# Shaping a minibinder against riboflavin kinase

This site asks a binder to solve two chemical problems at once: covering nonpolar side chains and accommodating a lysine and an aspartate, whose charges are opposite. The target is riboflavin kinase from the Microgenomates group, and the binder is a helical protein of 66 residues. None of these designs has been made or assayed, so all structures and outcomes are computed.

Target sequence: MINRWFREKVVKGDGSGKKIGFPTLNLDKQKLEGKIKEGIYACLVRYKKKVYPGVLFYGPRLVKRESHNVLEIYVIDFDKNIYGRKIEYKVKNFIRKVKNFKGTKELREEIAKDVAKTLKLLTNTKV

Starting binder: DFAELVEFFKREGMYADAVYLAQVAEGSPEEQRRVLRVAREAARAYREGRISSEELREILEREAAR

Backbone model:
């Protein structure tokens, strides 16, 4: 697992995560491409010196016609409009492979599980 | 004791603060003592109604920025 902070500008996405209750930051993938496999990861996000837990999506969108990967982060406990501003992120734990879902209900449920696992992993005070 | 504080902040939905405290629990003894003292007092003040949830989060945010 790579162990460094990446700094990226938040760019406009299509808003699909917002529709299911998990708005995401869309980021340029270039610095991360080739360094991690496709999947869902626990991550840390830093903005104005404060660190937040995040769920990182790296892989193709559900649309099978698009073969290129995108990089999106749902930042937990974060309610700020920062389009056009920069954030830092650090990749932590691999959670699962990218999946296709039958509908928004199944997608929403799986993301809620990803959030719960992310919080458990990032707030473990053992060791 | 950081485990109790981390769980408190998680229950309050203050996940960024819970993550911060979990990170400090793995840090230096000096940082641990400093942050634990501040976080315990702030959490107590909040439970006793002496400060708001916003004030509690601001206190932890200032501590994290040091």
């Amino acid at each position: 697992m790579i162990n460094r902070w990446f700094r990226e500008k938040v760019v406009k996405g299509d808003g699909s995560g917002k529709k299911i209750g998990f708005p995401t930051l869309n980021l340029d993938k270039q610095k991360l491409e080739g360094k991690i496999k496709e999947g869902i990861y626990a991550c840390l996000v830093r903005y104005k010196k404060k660190v937040y837990p995040g769920v990182l999506f790296y892989g193709p969108r559900l649309v099978k016609r698009e073969s290129h990967n995108v990089l999106e982060i749902y930042v937990i406990d974060f309610d700020k409009n920062i389009y056009g501003r920069k954030i830092e992120y650090k990749v932590k734990n691999f959670i699962r492979k990218v999946k296709n879902f039958k509908g928004t209900k199944e997608l929403r449920e799986e993301i809620a599980k990803d959030v719960a696992k992310t919080l458990k992993l990032l707030t473990n005070t053992k060791v | 004791d950081f485990a109790e504080l981390v769980e408190f902040f998680k229950r309050e939905g203050m996940y960024a603060d819970a993550v911060y405290l979990a990170q400090v629990a793995e840090g230096s003894p000096e940082e641990q003592r400093r942050v634990l003292r501040v976080a315990r007092e702030a959490a107590r003040a909040y439970r006793e109604g002496r400060i708001s949830s916003e004030e509690l989060r601001e206190i932890l945010e200032r501590e994290a920025a040091r």

At the start, binder helix 2 supplies most of the contacts, running across target Y52, P53, I76, D77, L119, T123 and T125. Helix 1 also meets target T123, while helix 4 approaches target K50 and D77. Each variant is built on the working design, the best so far, and compared with it.

## Around target K50

Does E to D at position 61 impair recognition of the target? No, predicted recognition stays steady. On binder helix 4, the glutamate only grazes target K50, whereas the shorter aspartate rests against it and forms a salt bridge. That pairing brings no clear advantage here, and E61 stays.

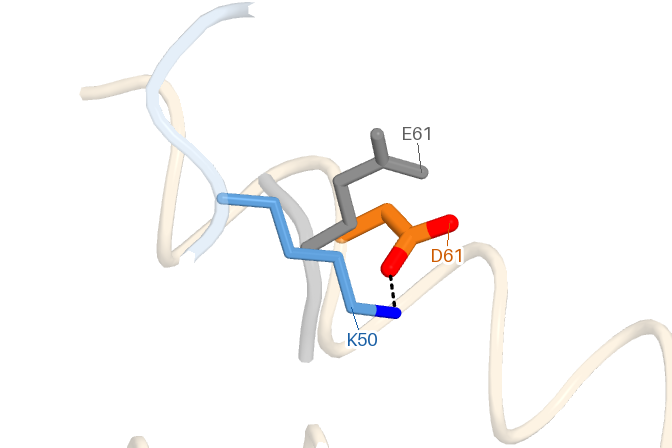
E to D at position 61 beside target K50, with the old side chain gray, the new one orange and the target blue. Here and below, any dashes link polar atoms that lie close in one sampled model; the text follows the consensus of the predictions, so the two can differ.

What is the likely effect of D to E at position 17? Likely a gain in binding. Either acid on helix 2 forms a salt bridge with target K50 and sits near the like charge of target D77, so the contacts alone do not explain the gain. The extra methylene may let the carboxylate settle more comfortably between the two. E17 enters the working design.

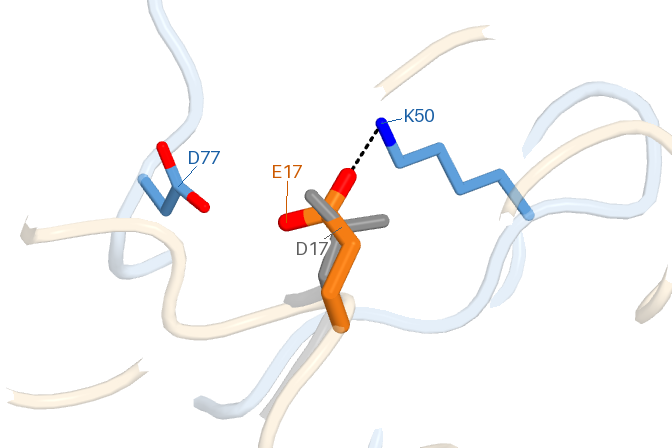
D to E at position 17, with target K50 and D77.

## Around target Y52 and D77

Is a colleague right to expect poorer binding from A to L at position 16 together with R to N at position 57? Yes, predicted binding is far poorer. Binder A16 lies against target Y52 and makes a backbone hydrogen bond to target D77, which also pairs with binder R57. The variant cannot be placed reliably on the target, and the two substitutions' effects cannot be separated.

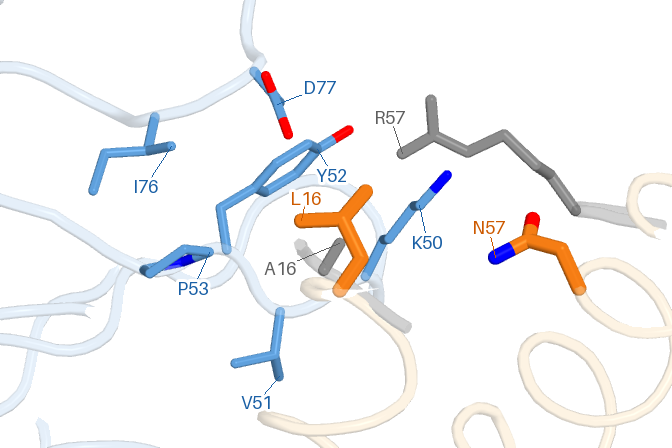
A to L at position 16 and R to N at position 57, with target K50, Y52 and D77.

Does R to V at position 57 help, hurt or make no difference? It hurts predicted binding. Valine removes a positive charge near target K50, which it only brushes, but gives up the salt bridge to target D77. Binder E61 gains a bridge to K50, apparently too little compensation. R57 stays.

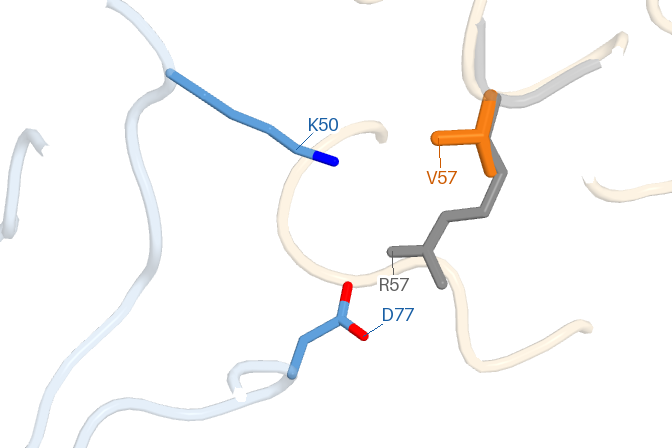
R to V at position 57, with target K50 and D77.

With Y to M at position 15, does the binder become less sticky? No, it is predicted to be about equally sticky. Methionine on helix 2 covers target I76, D77 and L119 as tyrosine does, and keeps the backbone hydrogen bond to D77. An aromatic ring therefore seems optional, though the working design keeps Y15.

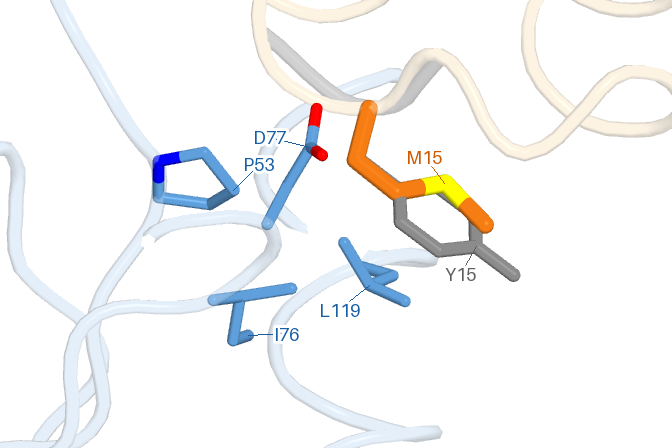
Y to M at position 15, with target I76, D77 and L119.

Is A to F at position 16 a good or bad idea for binding? A bad one: predicted binding drops sharply. Alanine's methyl group fits against target Y52, but with phenylalanine no dependable bound arrangement emerges. The ring probably needs more room than exists where the binder backbone approaches target D77. A16 stays.

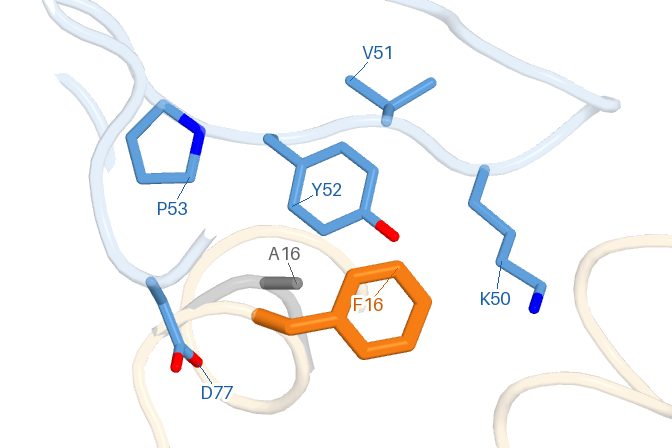
A to F at position 16, with target Y52, P53 and D77.

Would A to I at position 16 impair recognition? Yes, severely, according to the prediction. Again the binder's placement becomes uncertain, so no new contacts can be compared with alanine's at target Y52 and D77. Isoleucine is smaller than phenylalanine, which suggests that even moderate bulk is too much. Alanine is retained.

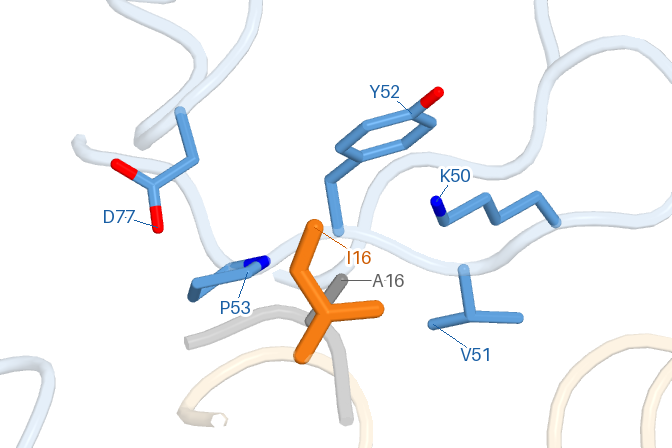
A to I at position 16, with target Y52, P53 and D77.

## Along the target's strands

What should we expect from Q to R at position 23? Likely no real change in binding. On helix 2, glutamine skims target L44 and arginine skims target V51. Trading one marginal contact for another seems to matter little, and Q23 stays.

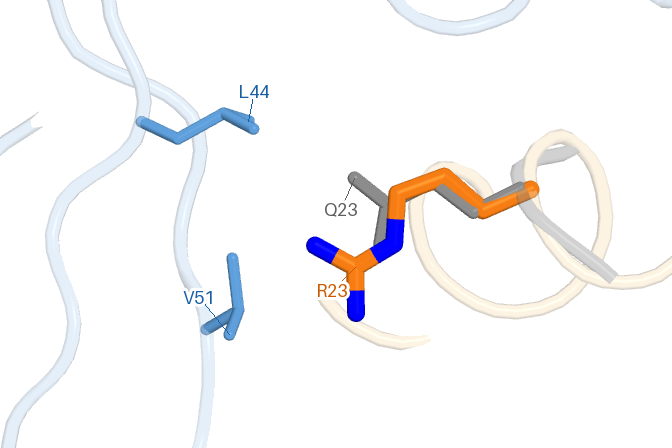
Q to R at position 23, with target L44 and V51.

A colleague thinks E to R at position 61 weakens binding; does the prediction agree? Yes, and the loss is large. Both side chains lie against target K50, but arginine brings a positive charge where there was a negative one. Repulsion is the likely cause, and the substitution is dropped.

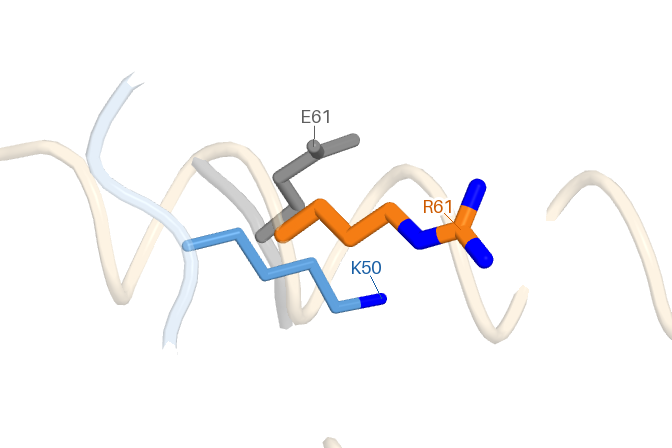
E to R at position 61, with target K50.

## The target's C-terminal loop and binder helix 3

How would you rate E to Q at position 26 with A to V at position 43: helpful, harmful or neutral? Helpful, in the prediction. On helix 2, glutamate hardly reaches target K126, while neutral glutamine settles against it. Position 43 on helix 3 has no lasting target contact with either side chain. The closer fit may contribute, but neither substitution is tested alone. Both join the working design.

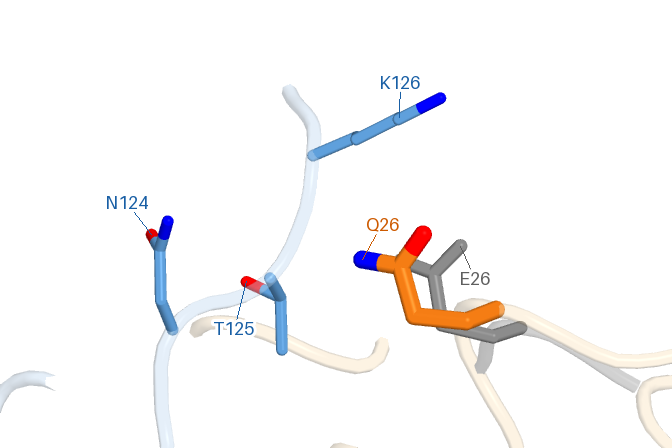
E to Q at position 26, with target N124, T125 and K126.

Does E to K at position 48 make the binder less sticky? No, its computed grip is about the same. Neither residue on helix 3 engages the target consistently, which probably explains why the charge reversal is tolerated. E48 stays.

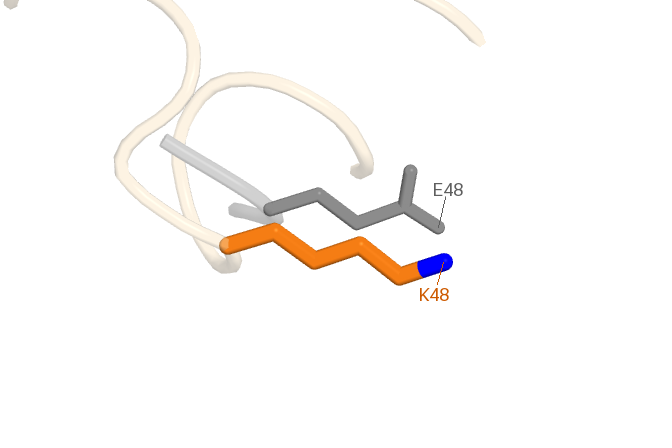
E to K at position 48, with no target residue near enough to draw.

## Binder helix 2 and its neighbors

Is A to G at position 18, combined with R to Q at position 57, a good or bad idea? Bad: predicted binding falls steeply. Glycine, like alanine, has only a glancing contact with target T123. Glutamine loses arginine's bridge to target D77, although binder E61 gains one to target K50. The lost bridge echoes the valine variant at position 57, and glycine may also loosen helix 2, but their shares are unknown. Neither is kept.

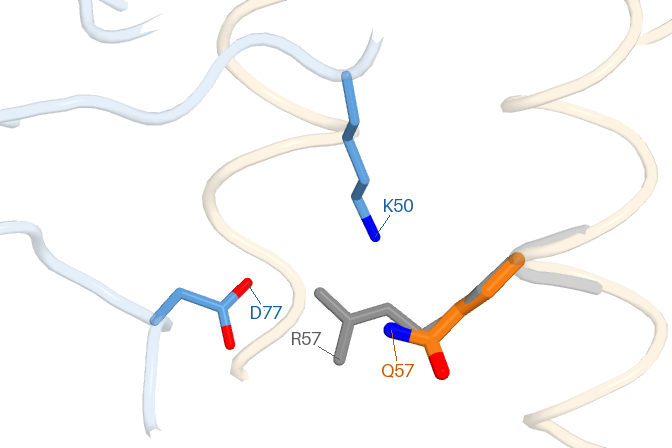
R to Q at position 57, with target K50 and D77.

Is it true that A to V at position 18 impairs recognition? True, predicted recognition suffers greatly. Alanine only brushes target T123, yet the valine variant has no reliable placement. So faint a contact does not explain the loss; the branched side chain may disturb the helix or its packing within the binder. A18 stays.

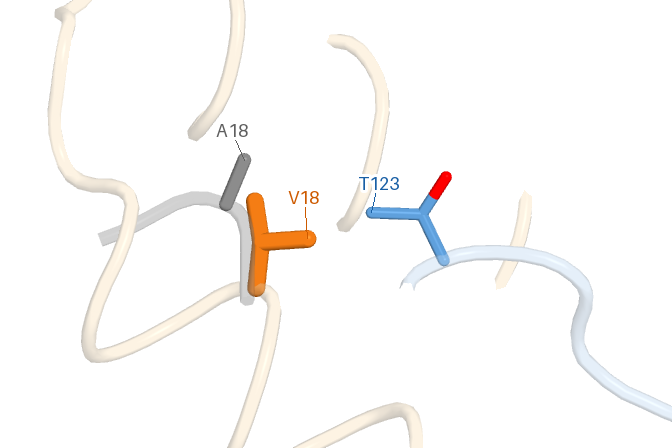
A to V at position 18, with target T123.

What is the likely result of Y to L at position 15 plus A to V at position 16? Likely a large loss in binding. Leucine keeps target L119 but loses I76 and D77, while valine contacts target K50 as well as Y52. Both backbone hydrogen bonds to D77 disappear, as does binder E17's bridge to K50, and binder Q23 now leans on target L44. This suggests a shifted helix, though neither substitution can be singled out. Both are discarded.

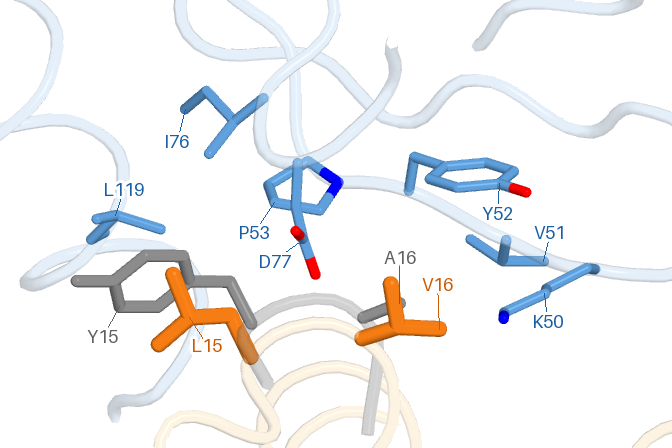
Y to L at position 15 and A to V at position 16, with target K50, Y52, I76, D77 and L119.

## Binder helices 4 and 3

Is a colleague right that E to D at position 61, made on the present working design, binds more poorly? No, it is predicted to bind more strongly. Glutamate already lies against target K50, and aspartate keeps that contact while adding a salt bridge. The same substitution is neutral in the starting binder, so its value appears to depend on the substitutions adopted since. D61 is carried forward.

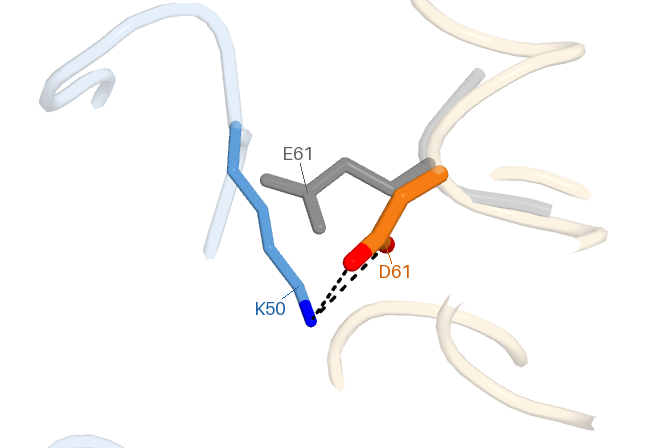
E to D at position 61, with target K50.

Does L to S at position 36 help, hurt or leave binding alone? It is neutral in the prediction. Neither side chain on helix 3 holds a contact with the target, which may be why the smaller, polar residue is tolerated. L36 stays.

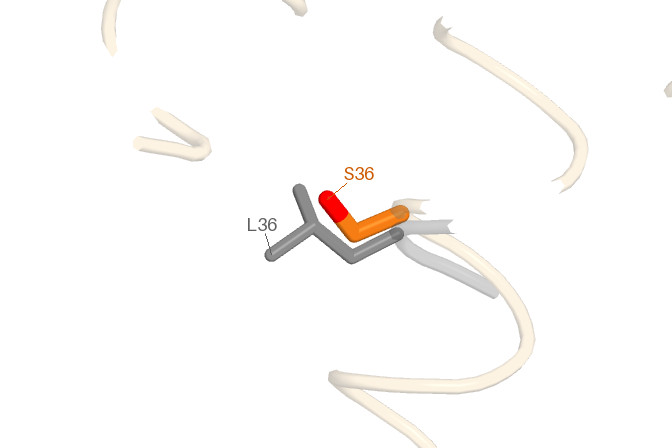
L to S at position 36, with no target residue near enough to draw.

## Around target L119 and L44

With Y to Q at position 15 and Q to H at position 23, is the binder less sticky? Yes, it is predicted to be far less sticky. Q15 retains target L119 but loses I76 and D77, including the backbone hydrogen bond. Binder H23 rests on target L44 and binder V19 gains target L122, while binder Q26 loses the hydrogen bonds it makes in the working design to the backbone of target N124 and K126. Polar glutamine may suit the nonpolar patch poorly, but its effect is not isolated. Neither substitution is kept.

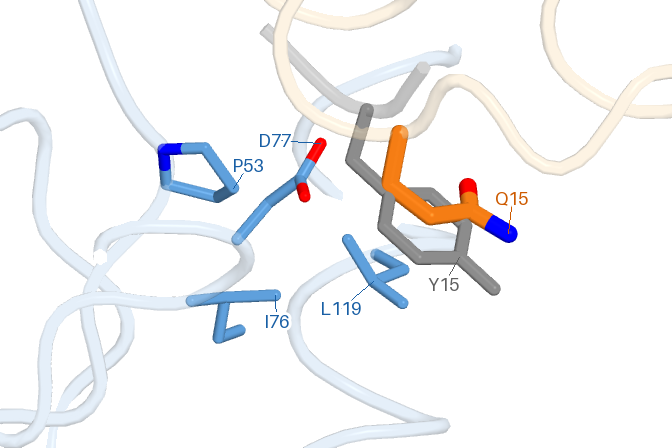
Y to Q at position 15, with target I76, D77 and L119.

## The whole interface

The best design carries D to E at position 17, E to Q at position 26, A to V at position 43 and E to D at position 61. Its interface is modelled with confidence, and its predicted binding is far better than the starting binder's.

Final binder: DFAELVEFFKREGMYAEAVYLAQVAQGSPEEQRRVLRVAREAVRAYREGRISSEELREILDREAAR

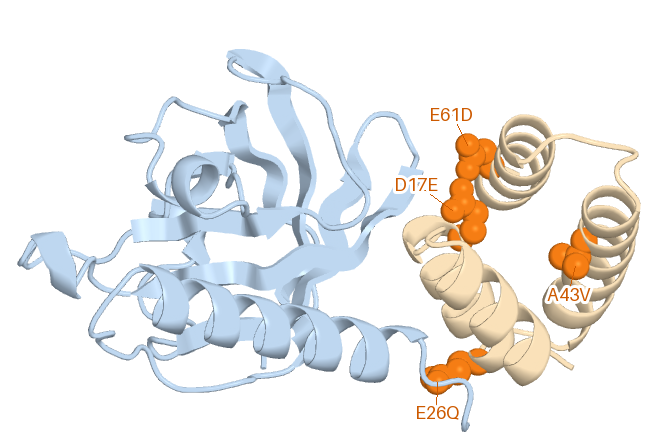
The final complex, with the target pale blue, the binder pale orange and the substituted side chains as orange spheres.

The predictions favor a closely seated helix 2, with backbone hydrogen bonds from binder positions 15 and 16 to target D77. Position 15 suits a large, mostly nonpolar side chain, tyrosine or methionine, spanning target I76 and L119. Positions 16 and 18 fare best as alanine. Binder V19 covers target P53, and binder V6, K10, A22 and A25 meet the stretch from target T123 to T125, though none of these is varied. Binder Q26, favored together with V43, offers an amide to the target's C-terminal backbone.

For the charged pair, the predictions favor binder E17 and D61 facing target K50, and binder R57 facing target D77. They argue against added bulk at positions 16 and 18, a positive charge at position 61, and substitutions that give up the bonds to target D77.